# Reshaping a minibinder against a Myxococcota prolyl isomerase

The binder covers a surface of strands and loops on a Myxococcota peptidyl-prolyl cis-trans isomerase, where greasy side chains lie among acidic groups and exposed backbone. It is a three-helix minibinder of 87 residues. All structures and binding changes here are computed predictions, not observations.

Target: MKVSAGHFVRIDCELRVSGGEIIESSSKTGPVEYKHGAGQILDALEARLVSMSVGDEKKGIIPAAEAFGAASAQPAMTIPRASFPSDAKLEVGGRFEAKSPQGAPLVLNVVSVDADTVTAKAVHPLADKDLEFRVKVLAIRPPPPPVPKSPTEELELTELTDAD

Starting binder: SDEEESLEFKNFLISIMKFSLKVKFEESKKKGDSKKEIKKILEKFVKQFRDEFIFFFFGHPNGPKYIEEYLKEMDSFIKKILKENSQ

Structure prediction before any mutation:
Amino acid sequence: MKVSAGHFVRIDCELRVSGGEIIESSSKTGPVEYKHGAGQILDALEARLVSMSVGDEKKGIIPAAEAFGAASAQPAMTIPRASFPSDAKLEVGGRFEAKSPQGAPLVLNVVSVDADTVTAKAVHPLADKDLEFRVKVLAIRPPPPPVPKSPTEELELTELTDAD
Amino acid sequence: SDEEESLEFKNFLISIMKFSLKVKFEESKKKGDSKKEIKKILEKFVKQFRDEFIFFFFGHPNGPKYIEEYLKEMDSFIKKILKENSQ
């Protein structure tokens, strides 16, 4: 069985900045299970898993353009002004941080400030960076079979007559 | 615990996204965009922000589940916004 859309795939993985620090490793957190084609992992990594079989291992480089892209291309979000510290200087070009469970903060660059809201772009720590990956497929579970469209034409008549 | 902190951070990100979706909806409505156009704009924004969830939860045992929950919750929220403003 080979990895394809709709499969539930369990992987060991390691992701790092090319020539730099390890970002994530399954040796610390355990294997990851995802649904292929559901946008649950980085698209470029998912694309490199296509047609792999259980036990297969792959390593390589994901260029920045295929990974998290350019810092300038990050989407902007609108945040209530009340979510910022009351004494904060909210200015265009300002930078704010929110602590994350991984240790790497969510960093926000202010794009605009209105009376009640702040528009900010997330600074993606991996923007403009090539990524090195290593992945091994541990298990593949296929999607459930499709349900027949006309069950009344083939099945229900026989079930109604099985009582003795 | 690390599981509680991860859940709290996930919920924080979802809260920000819901607020951002409401603002984008109101902006698009003021411009006279159709319901179909508004839906497309909101769905594109949800997809663009997905990469933040992927980054912060990559390698986390519940990461793909949190991203699945994010996508489902945003889809439900968009449908709710569009339905409540339908007449």

Each mutant is compared with the working design, the best so far. Swaps always change the binder.

## F49->D + F55->V

This mutant is predicted to bind less strongly than the starting design. In helix 2, F49 rests on target M77, and F55 on target F68, H124, P125 and L126. Shrinking both and adding a charge probably sacrifices nonpolar contact, but the mutant has no reliable pose to confirm this.

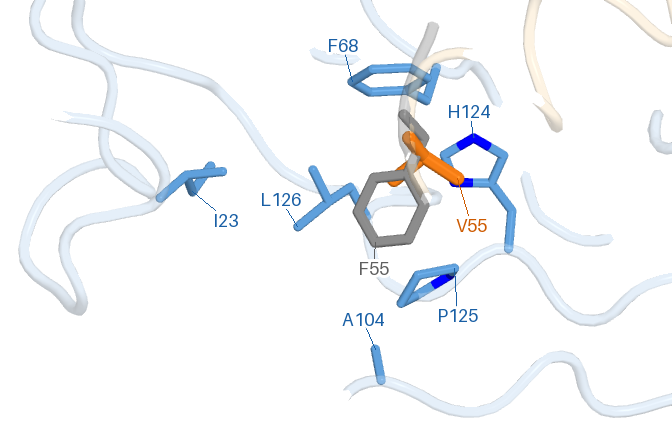
F55->V near target F68, H124, P125 and L126, with the old side chain gray, the new one orange and target residues blue. Here and below, any dashes link polar atoms that lie close in one sampled model; the discussion ignores those that don't recur across predictions.

## F57->Y + L71->Y

The predicted effect on target engagement is negligible. Position 57 goes from grazing target Q102 to resting on P101, while position 71 in helix 3 remains peripheral, near target A38. Binder P64 loses contact with target E33 and Q40, perhaps offsetting any gain.

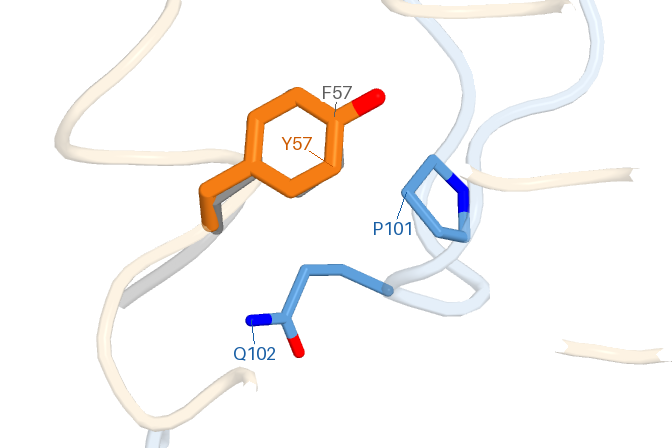
F57->Y beside target P101 and Q102.

## F56->E + P61->K

This pair is binding-neutral in the model. Glutamate gives up the ring's contact with target P105, keeps L106, and hydrogen-bonds to S100 and, through its backbone, Q102. Polar bonds may compensate for lost packing. The loop lysine abandons proline's contact with target T29.

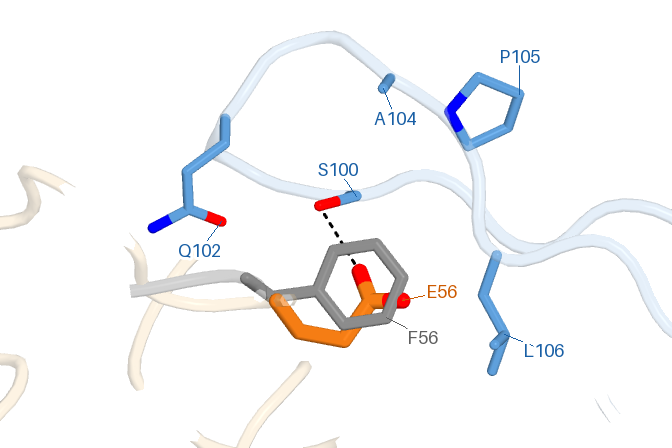
F56->E among target S100, Q102, P105 and L106.

## I16->G + R50->Y

The computed effect is strongly unfavorable for binding. Glycine removes the side chain touching target M77 and may loosen helix 1; tyrosine cannot reproduce arginine's salt bridge to target D43. Either could be responsible, and the mutant's pose is too uncertain to interpret.

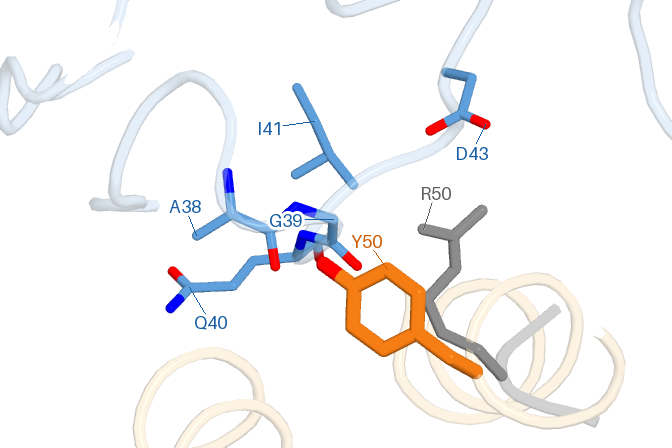
R50->Y near target G39 and D43, with the mutant laid onto the earlier design's pose.

## E52->H + F58->S

This mutant is expected to bind far more strongly than the working design. Where E52 only skims the target, histidine nestles against A122 and H124 and hydrogen-bonds to the A122 backbone. In the binder's loop, serine trades phenylalanine's contacts with target C13, L15, E24 and L45 for a hydrogen bond to E24. Both plausibly suit their polar partners better, and both are carried forward.

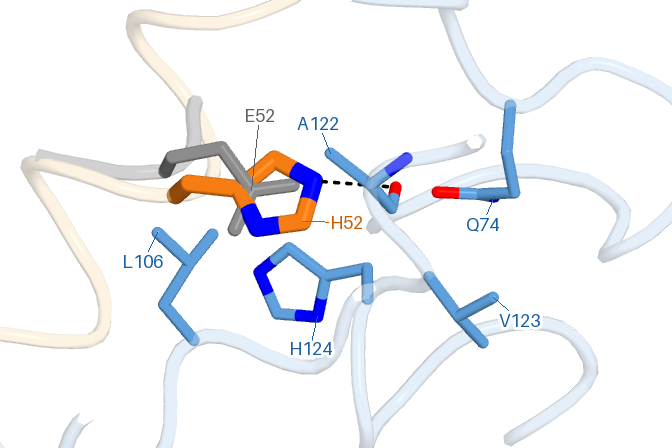
E52->H beside target A122, V123 and H124.

## I54->F + P64->S

Predicted engagement stays comparable. The larger residue at 54 reaches beyond target I41 to Q40, L42 and F68, but serine at 64 lets go of Q40. Binder S58 also loses its bond to target E24, so gains and losses may cancel.

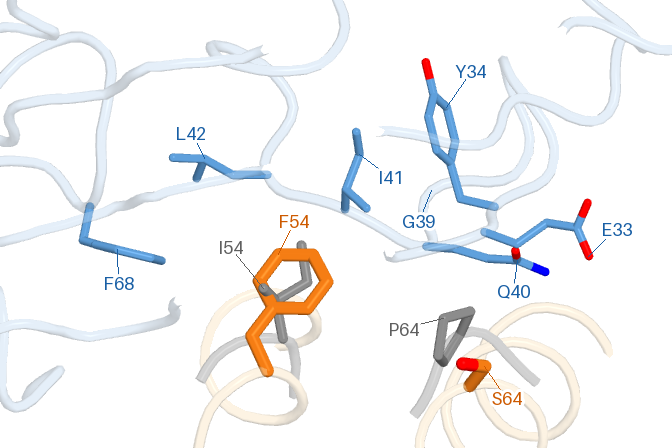
I54->F + P64->S near target Q40, I41, L42 and F68.

## F9->Y + P64->L

These swaps come out neutral for predicted binding. Tyrosine keeps helix 1 against target K99, S100 and P101 and adds hydrogen bonds to the A98 and L106 backbone. Leucine adds contact with target Y34 and a backbone bond to Q40. The contacts do not explain why these additions bring no benefit.

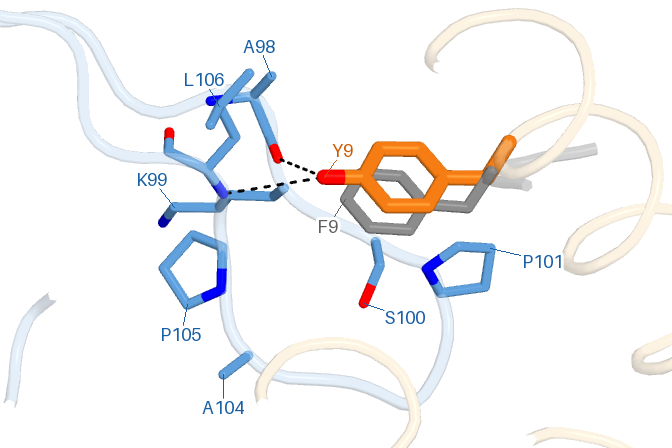
F9->Y beside target A98 through P101 and L106.

## I16->D + F19->H

The modelled effect on binding is sharply unfavorable. Aspartate scarcely reaches target M77 and I79, which isoleucine covers. Histidine retains target T78 and P80 but loses I79 and T117. This greasy strand probably offers polar side chains little in exchange for shedding their water.

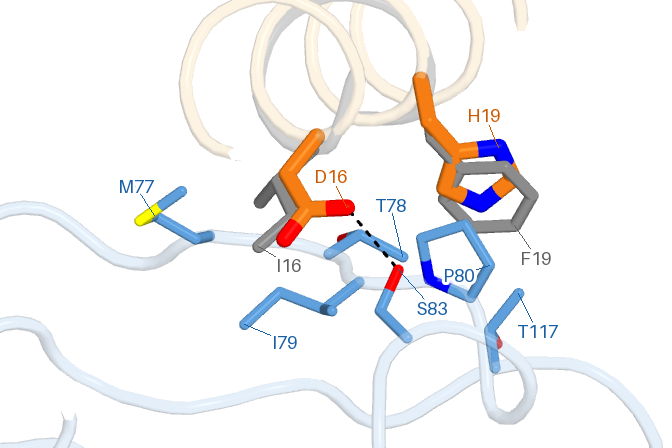
I16->D + F19->H along target M77 through P80.

## V23->A + F45->M

This mutant seems, by prediction, to bind about as strongly as the working design. Alanine still touches target T78, whereas methionine in helix 2 loses the ring's hold on target P75 and M77. Those contacts appear dispensable in this combination.

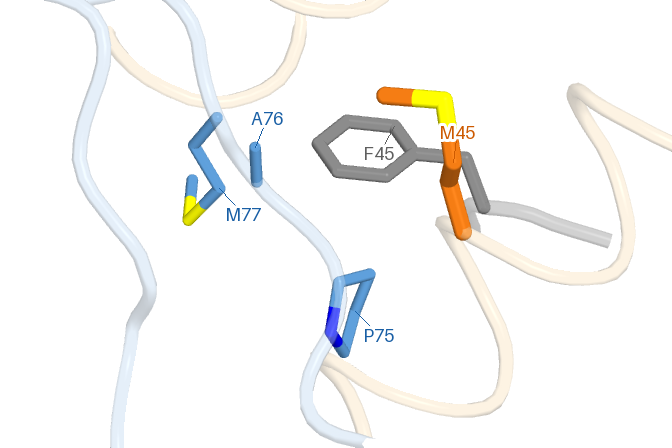
F45->M near target P75, A76 and M77.

## F45->M + F57->L

Here predicted engagement is reduced. M45 again leaves target P75 and M77, and leucine loses the faint contact of F57 with target Q102. Binder E5 and S6 also release target P101 and Q102. Since F45->M is tolerated alongside V23->A, suspicion falls on F57->L or the combination.

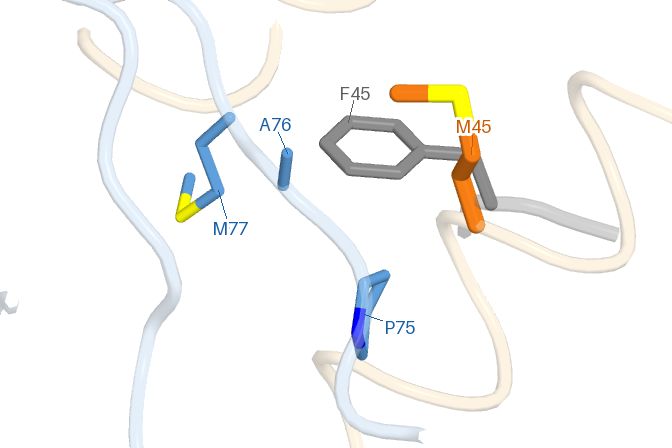
F45->M shown with target P75, A76 and M77.

## F9->L + F55->L

The model finds this pair binding-neutral. L9 keeps only target P101, while L55 loses target P105 but holds A104, H124, P125 and L126. Position 55 therefore seems to need nonpolar bulk more than an aromatic ring.

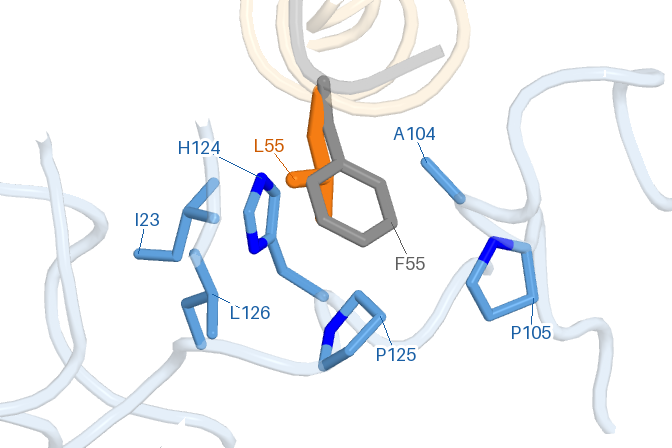
F55->L among target A104, P105, H124, P125 and L126.

## D51->L + F56->L

The predicted effect is favorable for binding. L51 keeps aspartate's contact with target F68 and its backbone bond to H124, presumably benefiting from having no charge beside the ring. L56 retains target A104, P105 and L106 and adds S100, including a backbone hydrogen bond. Binder R50 gains bonds to the target backbone at G39 and I41. Both swaps join the working design, their shares unresolved.

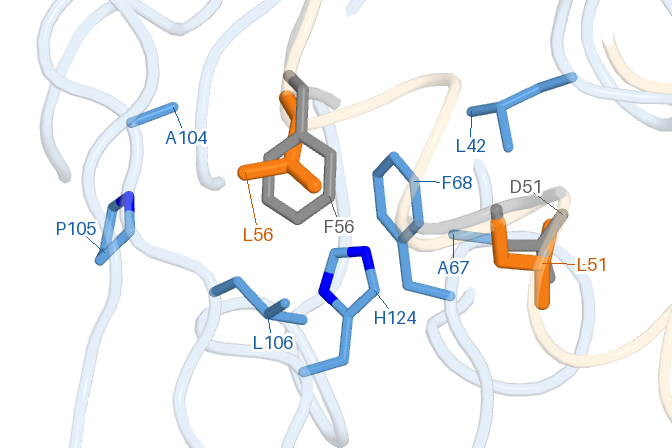
D51->L + F56->L near target F68, A104, P105, L106 and H124.

## F9->M + F19->D

This mutant is predicted to bind far less strongly. Methionine merely brushes the target's A98 to S100 stretch, and aspartate keeps only P80, losing T78, I79 and T117. Position 9 tolerates other replacements, so the charge at 19 is the likelier cause, though it is not tested alone.

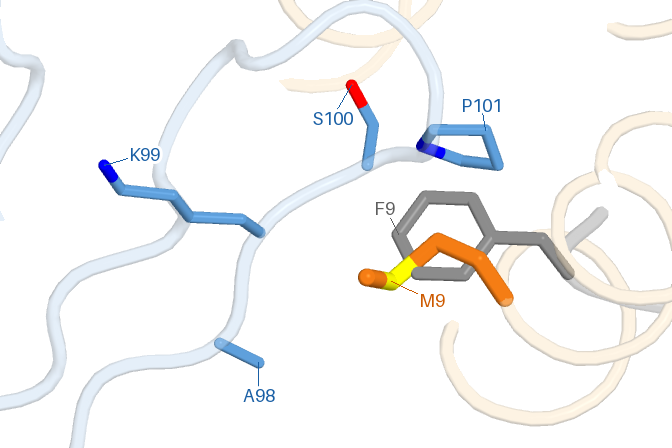
F9->M near target A98, K99, S100 and P101.

## M17->V + F19->L

Computed engagement improves. Valine largely withdraws from target M77, while leucine gives up target T117 but, unlike histidine or aspartate, covers all of T78, I79 and P80. Elsewhere, binder I54 gains target F68 and S58 bonds to the target's I23 backbone, although H52 loses hydrogen bonds. A subtle reseating may explain the improvement. Both swaps are kept.

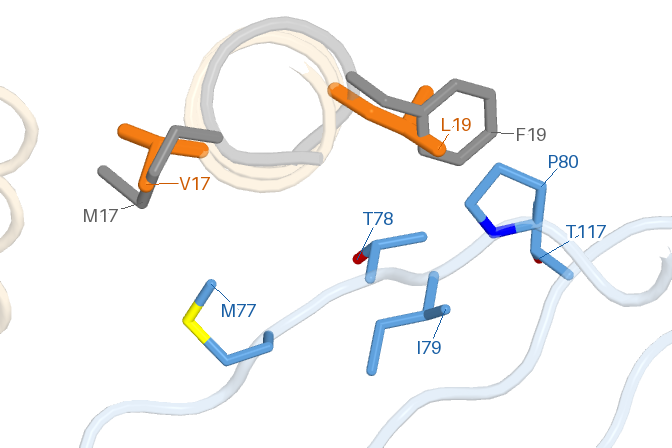
M17->V + F19->L along target M77 through P80.

## S6->N + I16->V

These helix 1 swaps are neutral for expected binding. Asparagine meets target P101 more firmly than serine and hydrogen-bonds to Q102. Valine loses target I79 but holds M77, suggesting that a smaller residue can serve at 16 if it still supplies a nonpolar side chain.

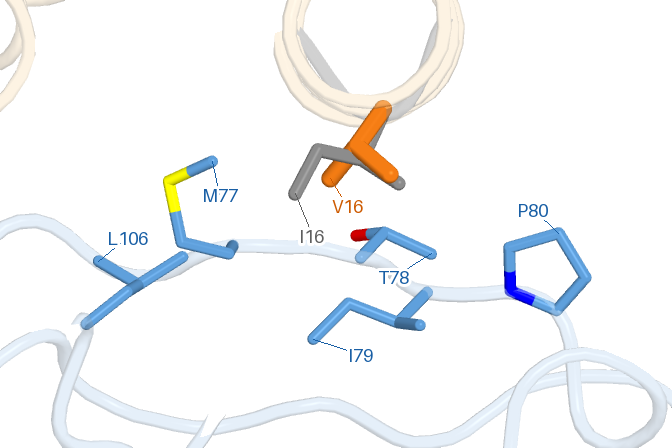
I16->V beside target M77 and I79.

## F49->Y + L51->F

The effect on predicted binding is strongly unfavorable. Tyrosine keeps target M77 but loses L106. F51 still touches target F68 and spreads to L42 and D43, but lacks leucine's backbone bond to H124. Binder R50 also loses its bond to target I41. A poorly accommodated hydroxyl or an oversized ring could be displacing helix 2.

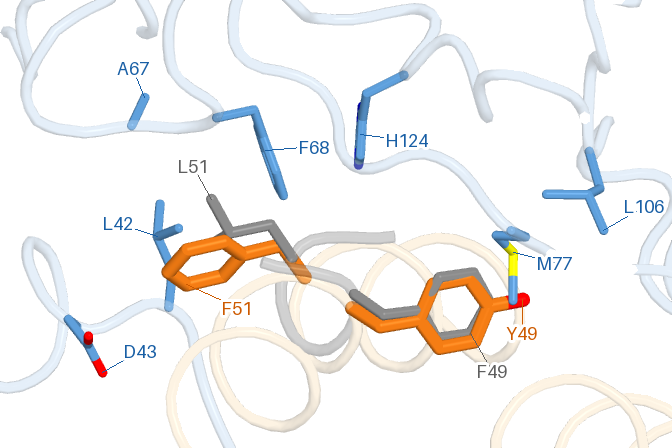
F49->Y + L51->F among target L42, D43, F68, M77, L106 and H124.

## S20->L + S58->K

This mutant is expected to bind far more weakly. Both serines hydrogen-bond to target backbone, S20 at T78 and S58 at I23. Larger replacements may disrupt those close approaches, but without a trustworthy pose that remains conjecture.

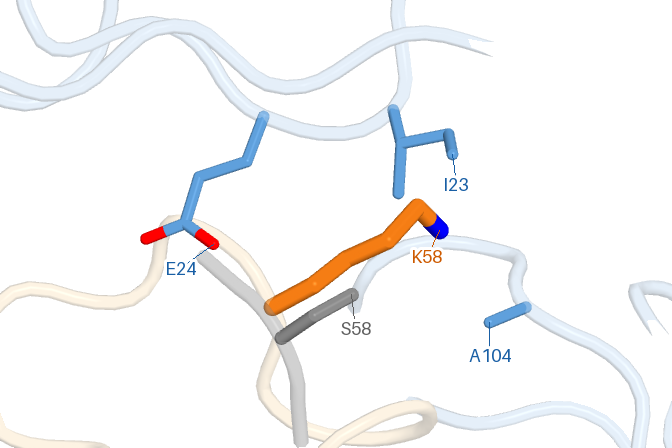
S58->K near target I23, E24 and A104.

## The resulting design

The best design carries M17->V + F19->L + D51->L + E52->H + F56->L + F58->S. It has a confidently modelled interface and is predicted to bind far better than the start.

Final binder: SDEEESLEFKNFLISIVKLSLKVKFEESKKKGDSKKEIKKILEKFVKQFRLHFIFLFSGHPNGPKYIEEYLKEMDSFIKKILKENSQ

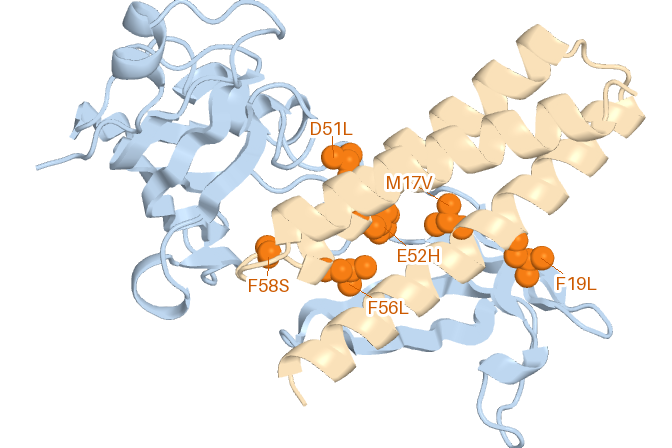
The final complex, with the target pale blue, the binder pale orange and side chains that differ from the start as orange spheres.

## What this target wants

Along the target's M77 to P80 strand, the predictions favor nonpolar binder residues: isoleucine or valine at 16 and leucine at 19, with S20 bonding to the backbone.

In helix 2, they favor F49 against target M77 and L106, R50 paired with target D43, L51 beside target F68, and H52 at target A122 to H124. Phenylalanine or leucine at 55 and leucine at 56 cover the region around target A104, and a small serine at 58 suits the backbone of target I23. Binder positions 9 and 64 appear more forgiving.

The predictions argue against aspartate or glycine at 16, polar residues at 19, aspartate or tyrosine at 49, losing R50, phenylalanine at 51, valine at 55, and bulk at 20 or 58. Because every swap comes with a partner, these preferences remain inferences.